Edits to a minibinder against an Oenococcus oeni DUF3892 protein

The target was the DUF3892 domain-containing protein from Oenococcus oeni, possibly a single domain of it.

Target sequence: MIYATAVKMQSGRAYSHDVLAIDSIQLKYSNGDISWSKKEDIYNHLLIYPKSIKVNISPYPDLIPEHDGFTKYVKSQPDRTGDDKLLSLQGGPNNR

Starting binder sequence: GNEENLSDEEVVMKKRPDLFRVPDGDEDALVRALVELFRDRLGLDVSEEEVREVVKGVDINDLKGKVEAFRILLRRAREERRRAQ

Structure prediction before any mutation:
Amino acid sequence: MIYATAVKMQSGRAYSHDVLAIDSIQLKYSNGDISWSKKEDIYNHLLIYPKSIKVNISPYPDLIPEHDGFTKYVKSQPDRTGDDKLLSLQGGPNNR
Amino acid sequence: GNEENLSDEEVVMKKRPDLFRVPDGDEDALVRALVELFRDRLGLDVSEEEVREVVKGVDINDLKGKVEAFRILLRRAREERRRAQ
């Protein structure tokens, strides 16, 4: 199972609360290897292998590929409170 | 790390993100990328002729066609390995 462990925001968007502002996501593989991947590459991967990547914050929601007509990106599967656990990997003000 | 324990989907995510960056409609680039992936990273023996045949049979002007070509080749290569046993 691949886990998302951190996010890197696009230049000049360090305080954004929008998943669209994510540049890259750090992935941890089942063998313990860690590397950064561009959000567009993760989007494409999830079209091939749905539910293959989870956010490394309880309750470990799946990453979901999304397309807004302009941008390929990812979000976490929403929980009951509407929290986006992917943005919570920043450790910033978007922890609600 | 111990990459031998990675699943095929993990290998693809880790080593082949560029498959999806091949320019749309560029048959030669896609063939080259697929041959490299299968031989060098997945350890599956495919011929350039076989790869080109499959690529010609799909719509390489969008992502779905490129993904379909990959899935066809993967299924064939795994089947051939089973028959050789």
């Amino acid at each position: 199972m691949i886990y998302a462990t951190a996010v890197k925001m696009q230049s000049g968007r360090a305080y954004s609360h929008d998943v669209l502002a994510i540049d890259s996501i750090q992935l941890k593989y089942s063998n313990g290897d860690i590397s950064w991947s561009k959000k567009e590459d993760i989007y494409n991967h999830l079209l091939i292998y749905p539910k293959s990547i989870k956010v490394n914050i309880s309750p470990y929601p799946d990453l979901i590929p999304e397309h807004d007509g302009f941008t390929k990106y990812v979000k976490s599967q929403p929980d009951r409170t509407g929290d986006d656990k992917l943005l919570s990997l920043q450790g910033g003000p978007n922890n609600r | 790390g111990n990459e031998e324990n990675l699943s095929d989907e993990e290998v693809v995510m880790k080593k082949r993100p560029d498959l999806f960056r091949v320019p749309d409609g560029d048959e030669d680039a896609l063939v080259r990328a697929l041959v490299e992936l299968f031989r060098d990273r997945l350890g599956l023996d495919v011929s350039e002729e076989e790869v080109r045949e499959v690529v010609k049979g799909v719509d390489i002007n969008d992502l779905k066609g490129k993904v379909e070509a990959f899935r066809i080749l993967l299924r064939r290569a795994r089947e051939e390995r089973r028959r050789a046993q």

All structures and outcomes here came from computation, and none was measured by experiment.

The first design combined L6S and L63V. Binder L6, in the N-terminal loop, had rested against target N31, and binder L63, in helix 4, against target L47. With both edits, predicted engagement with the target was impaired. The variant could not be placed on the target with confidence. Shortening the leucines may have removed useful nonpolar surface, but their effects could not be separated. The starting design remained the incumbent.

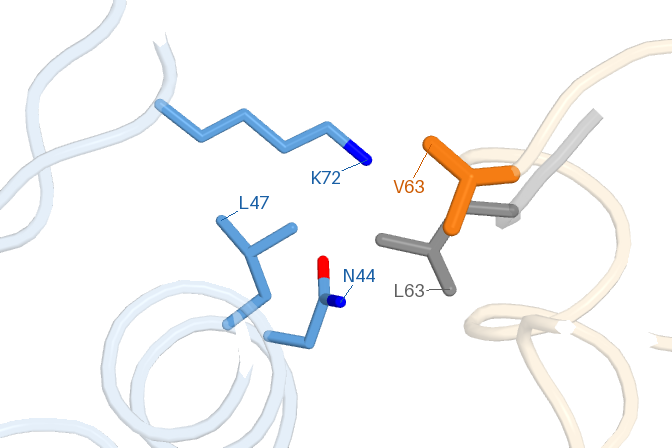
L63V with target N44, L47 and K72; in the close-ups the old side chain is gray, the new one orange and the target's residues blue. In every panel, a dashed line is a polar contact in that particular model; the description keeps to bonds found in a majority of the models.

The next design made D8E and K15Y in binder helix 1, where neither old residue had a stable target contact. Introducing the pair greatly increased predicted affinity. E8 lay against target Y49 and hydrogen-bonded to it, while Y15 stayed off the interface. Binder R71 also gained a hydrogen bond to target Y49, and binder R16 replaced P17 against target D41. Glutamate's extra methylene plausibly supplied the reach to the tyrosine, though neither edit was tested alone. Both were carried forward in the new incumbent.

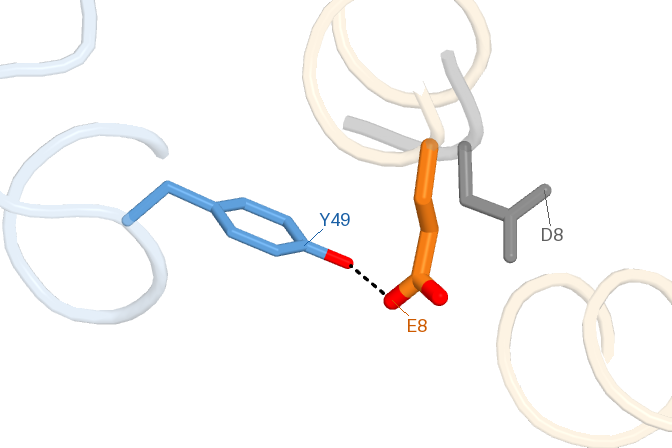
D8E with target Y49.

M13A came together with D62T. Binder M13, in helix 1, had nestled among target I2, L27, Y29, D41 and H45, while binder loop residue D62 had no lasting contact. The computed verdict was strongly detrimental. A13 reached only target H45, and T62 still made no stable contact. A long, flexible methionine suits such a largely nonpolar pocket, so emptying it was the likely cause, although D62T may have contributed.

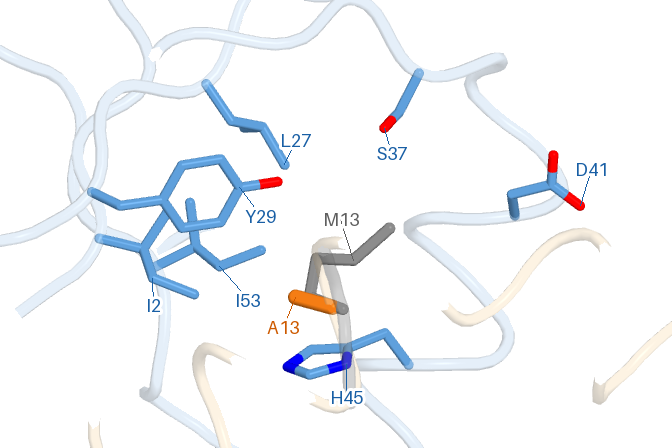
M13A with target I2, L27, Y29, S37, D41, H45 and I53.

E3V replaced a glutamate in the binder's N-terminal loop that had sat near the like charge of target D33. Under this variant, the modelled interaction was disfavoured. V3 only grazed target N31, and binder E8 and R71 lost their packing against target Y49 and I48, respectively. Any relief from charge repulsion was apparently outweighed, for reasons the local contacts did not reveal.

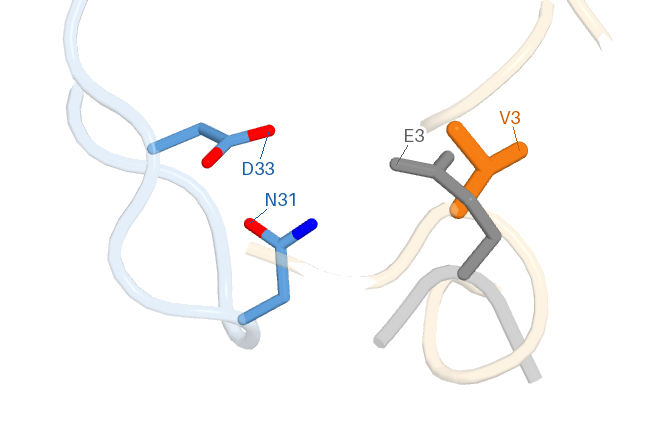
E3V with target N31 and D33.

E10G removed a side chain from binder helix 1 that had lain against target I2 and Y29 and hydrogen-bonded to target S30, including its backbone. Once the binder took on this edit, its predicted engagement was severely impaired. G10 kept only a faint touch on target I2 and Y29, and the hydrogen bonds were gone. Glutamate probably served twice here, packing with its stem and accepting hydrogen bonds with its tip. Glycine offers neither and also tends to loosen helices.

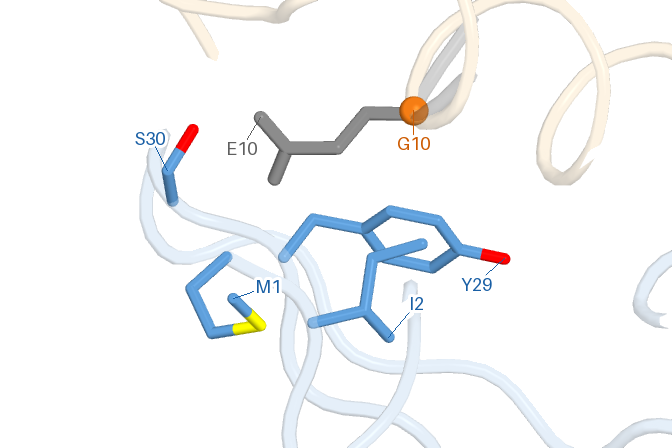
E10G with target M1, I2, Y29 and S30.

E9Q and E10V changed neighbours in binder helix 1. E9 had leaned on target Y49 and S52, and E10 had linked target I2, Y29 and S30. Introducing both sharply decreased predicted affinity. No reliable bound arrangement emerged. Valine's inability to hydrogen-bond through its side chain fitted the result for E10G, but the share due to E9Q was unknown.

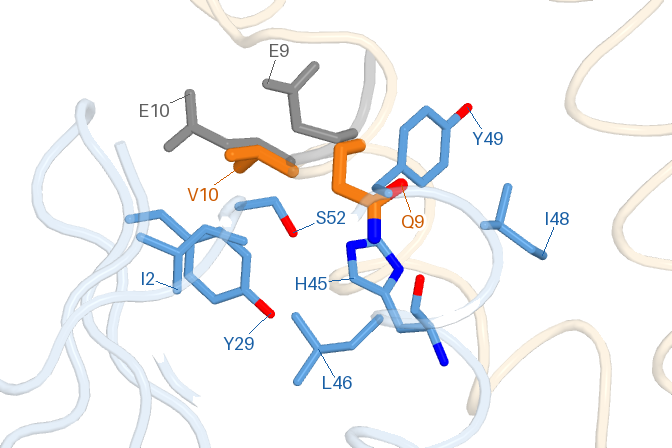
E9Q and E10V, laid onto the earlier design's pose, with target I2, Y29, H45, Y49 and S52.

L6F put an aromatic ring in place of the binder loop leucine that had rested on target N31. Its computed effect was highly detrimental. F6 still met target N31, while binder R16 came away from target D41. The contacts did little to explain so large a change, though the rigid ring may have fitted the target's loop less well than leucine.

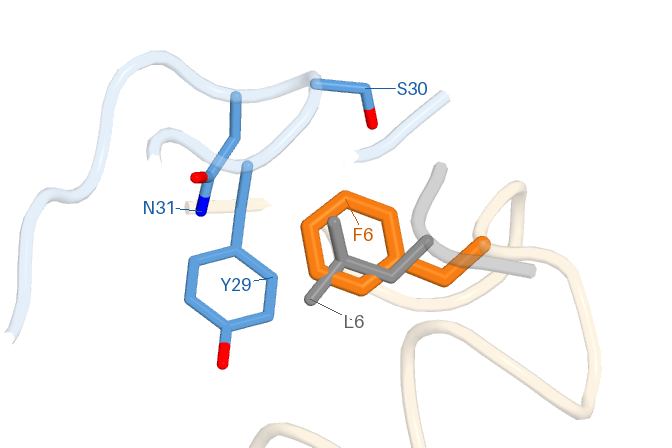
L6F with target Y29, S30 and N31.

V12A trimmed a residue of binder helix 1 that had sat against target H45 and Y49. With alanine there, the modelled interaction was strongly disfavoured. A12 hardly reached either ring, and binder E8 lost its hold on target Y49. A new salt bridge from binder R21 to target D41 did not compensate. Valine's branched side chain probably filled the space beside the rings and helped keep E8 in position.

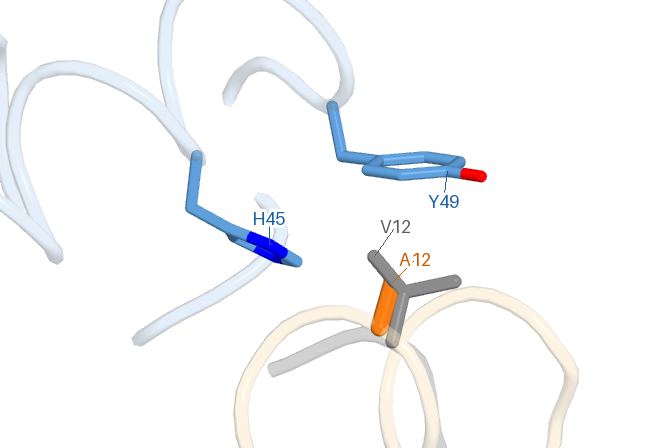
V12A with target H45 and Y49.

L63N made a position in binder helix 4 polar. In the incumbent, L63 had no consistent target contact. With this edit, predicted engagement was essentially preserved. N63 also stayed clear of the target, which probably explained the tolerance. Binder R16 left target D41 here too, so that contact alone seemed a poor explanation for the L6F result. The edit was not kept.

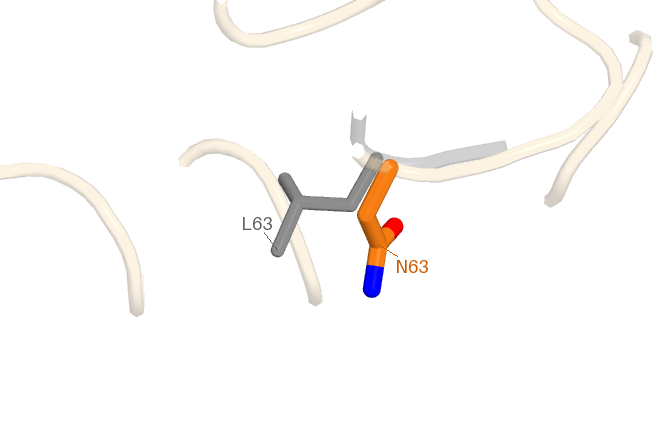
L63N, with no target residue near enough to draw.

V12P returned to the binder valine lying against target H45 and Y49. Introducing proline greatly decreased predicted affinity. P12 made no stable target contact, and binder E8 and E9 let go of target Y49 and S52, respectively. As with alanine, the packing against the rings was lost. Proline also lacks a backbone NH and may have distorted helix 1.

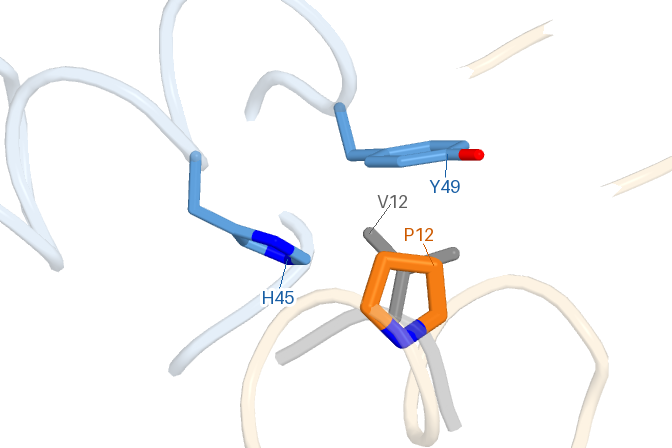
V12P with target H45 and Y49.

N2E added a negative charge to the binder's N-terminal loop, where N2 had only brushed target N31. The computed verdict was strongly detrimental. E2 touched target N31 just as lightly, and binder R71 slipped off target I48. Extra acid in the vicinity of target D33 might have been unwelcome, but the contacts gave no clear explanation.

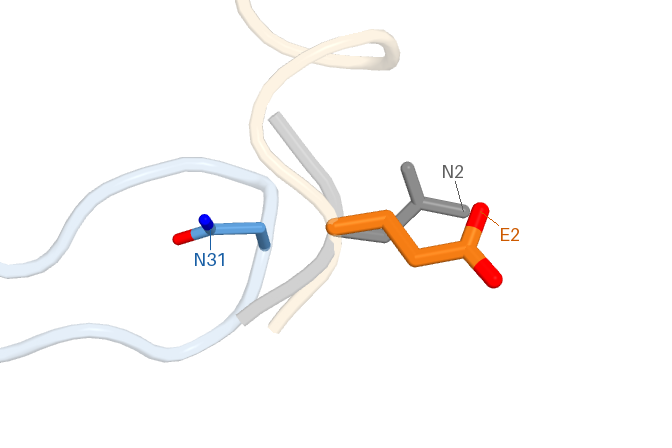
N2E with target N31.

L6S was then paired with K14M. Binder L6 had touched target N31, and K14, in binder helix 1, had lain along target Y29 and formed a salt bridge with target D33. Under this variant, the predicted interaction was heavily disfavoured. S6 lost contact with the target, while M14 kept the packing against Y29 without the salt bridge. Methionine can mimic lysine's hydrocarbon stem but not its charge. Either loss, or both, could have been responsible.

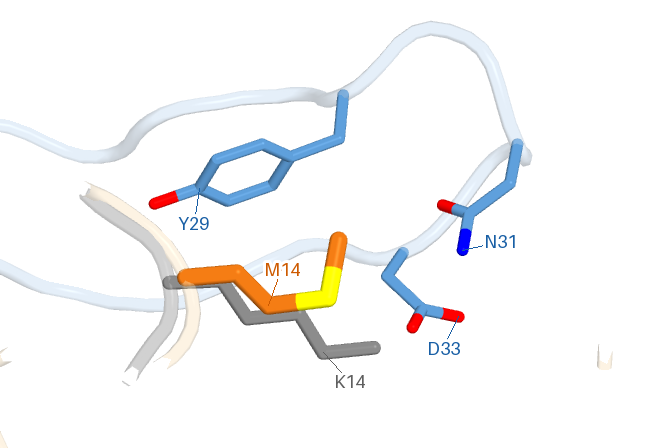
K14M with target Y29, N31 and D33.

Another design joined L6I and E10S, changing the binder leucine beside target N31 and the binder glutamate that had contacted target I2, Y29 and S30. With these edits, modelled engagement was badly impaired. The binder found no dependable position on the target. Serine can form hydrogen bonds but was probably too short to stand in for glutamate. The effect of isoleucine's different branching could not be isolated.

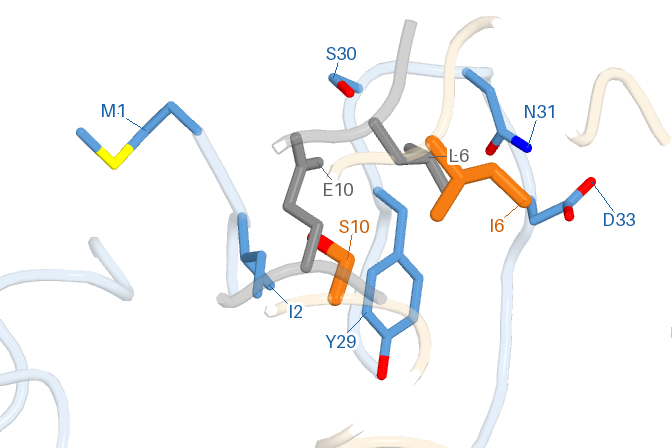
L6I and E10S with target M1, I2, Y29, S30, N31 and D33.

V67Y enlarged a residue in binder helix 4 that had only skimmed target I48. Introducing it decreased predicted affinity by a wide margin. Y67 pressed against target H45 and I48, and binder R16 gained a salt bridge to target D41. However, binder E8 lost target Y49 and binder E9 lost target S52. The bulky ring may have made its own contacts at the cost of shifting helix 1.

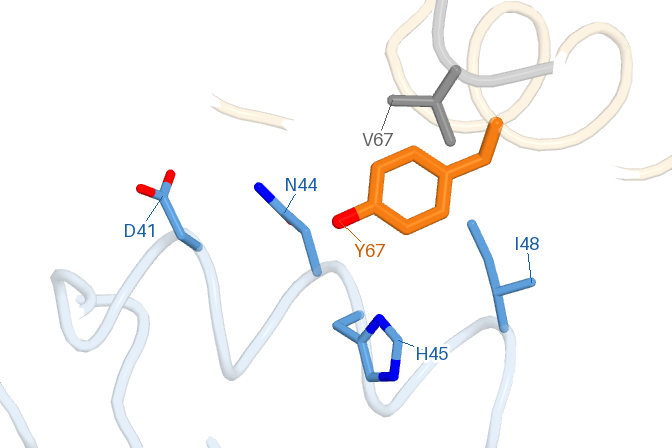
V67Y with target D41, N44, H45 and I48.

E8D was combined with V22A. Binder E8 had packed against and hydrogen-bonded to target Y49, whereas binder loop residue V22 had no regular contact. The pair was computed to be highly detrimental. Neither new residue held on to the target, and binder R71 lost its contacts with target I48 and Y49. This supported the idea that position 8 needed glutamate's length, although V22A might also have disturbed the binder's own fold.

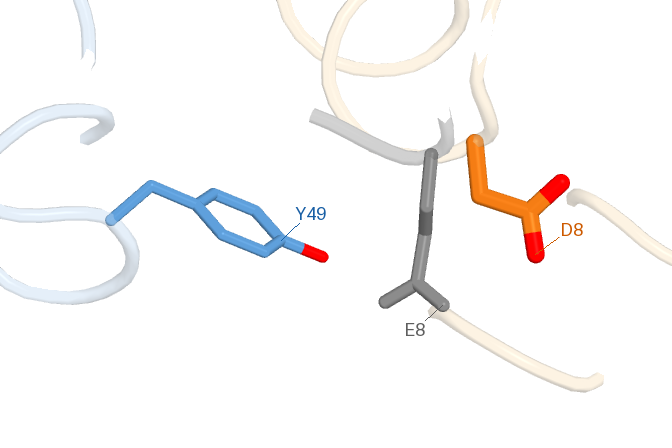
E8D with target Y49.

E10R and V12R placed arginines in binder helix 1, where E10 had met target I2, Y29 and S30, and V12 had met target H45 and Y49. Under this variant, the modelled interaction was strongly disfavoured. No trustworthy complex was obtained. Arginine could not accept hydrogen bonds as glutamate had, and it may have been too large for the valine's place, but neither edit could be singled out.

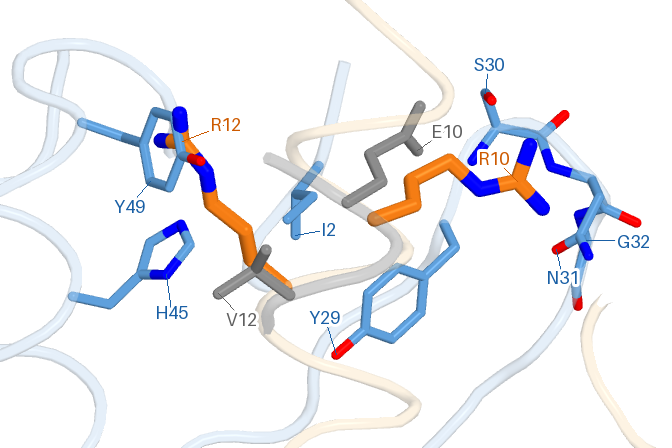
E10R and V12R, laid onto the earlier design's pose, with target I2, Y29, S30, H45 and Y49.

E9A shortened the glutamate in binder helix 1 that had leaned on target Y49 and S52. When the binder took on this edit, its predicted engagement was enhanced. A9 kept the contact with target Y49 but not S52. Binder N5 gained a backbone hydrogen bond to target S30, binder K14 and P17 settled against target D33 and D41, respectively, and binder E3 no longer sat close to target D33. A small, helix-favouring side chain may have let the helix seat better. This design became the incumbent.

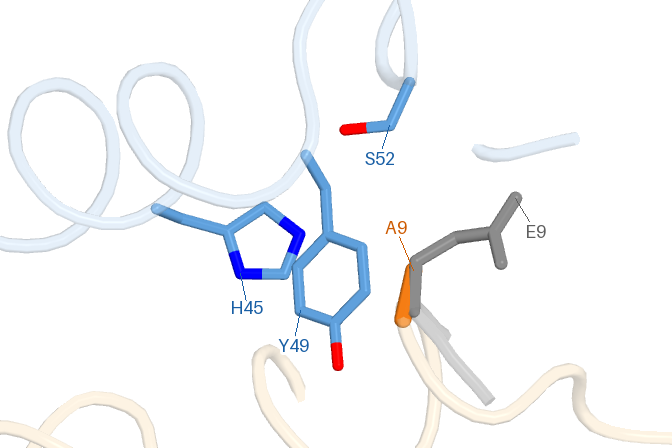
E9A with target H45, Y49 and S52.

F70L changed a residue in binder helix 4 that had only lightly touched target Y49. Introducing it left predicted affinity about unchanged. L70 made no persistent target contact, suggesting that the ring had contributed little at the interface. The edit was not carried forward.

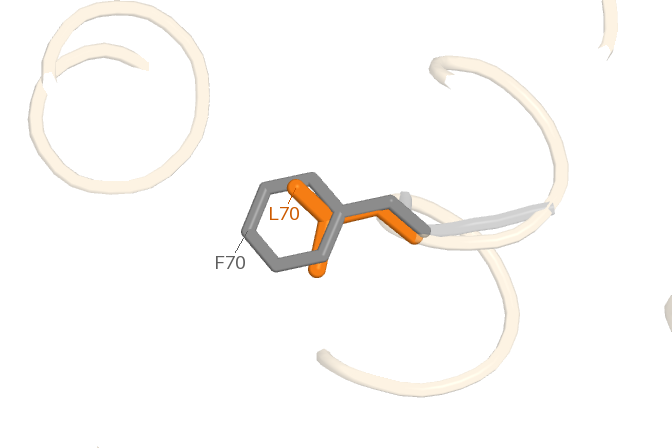
F70L, with the old binder laid onto the new pose and no target residue near enough to draw.

The best design overall carried D8E, E9A and K15Y. It was predicted to bind far better than the starting design, with a confidently modelled interface.

Final binder sequence: GNEENLSEAEVVMKYRPDLFRVPDGDEDALVRALVELFRDRLGLDVSEEEVREVVKGVDINDLKGKVEAFRILLRRAREERRRAQ

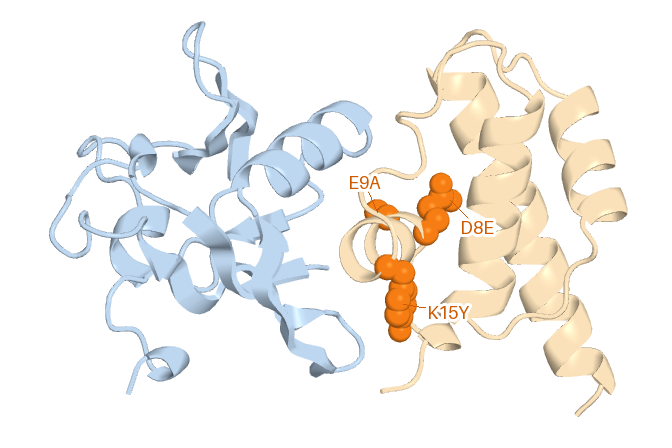
The whole final complex, with the target pale blue, the binder pale orange and the side chains that differ from the start as orange spheres.

The predictions favoured an interface carried mainly by binder helix 1. On one side, they favoured a long nonpolar side chain like M13 in the pocket around target I2, L27 and Y29, and a glutamate at position 10 to pack beside it and hydrogen-bond to target S30. They were also consistent with keeping binder K14 across target Y29 and D33. On the other side, target H45 and Y49 were best served by a compact branched residue at binder position 12, alanine at 9 and a glutamate at 8 long enough to reach Y49. The evidence for positions 8, 13 and 14 came only from paired edits, as did that for Y15, which had no stable target contact.

The predictions argued against shrinking binder positions 10, 12 and 13, putting proline in helix 1, or adding tyrosine's bulk at 67. They also favoured leaving N2, E3 and L6 of the binder's N-terminal loop in place, modest as their contacts looked. Binder positions 63 and 70 tolerated asparagine and leucine, respectively, without gain. Added contacts at the edge did not help when helix 1 lost its modelled hold around target Y49.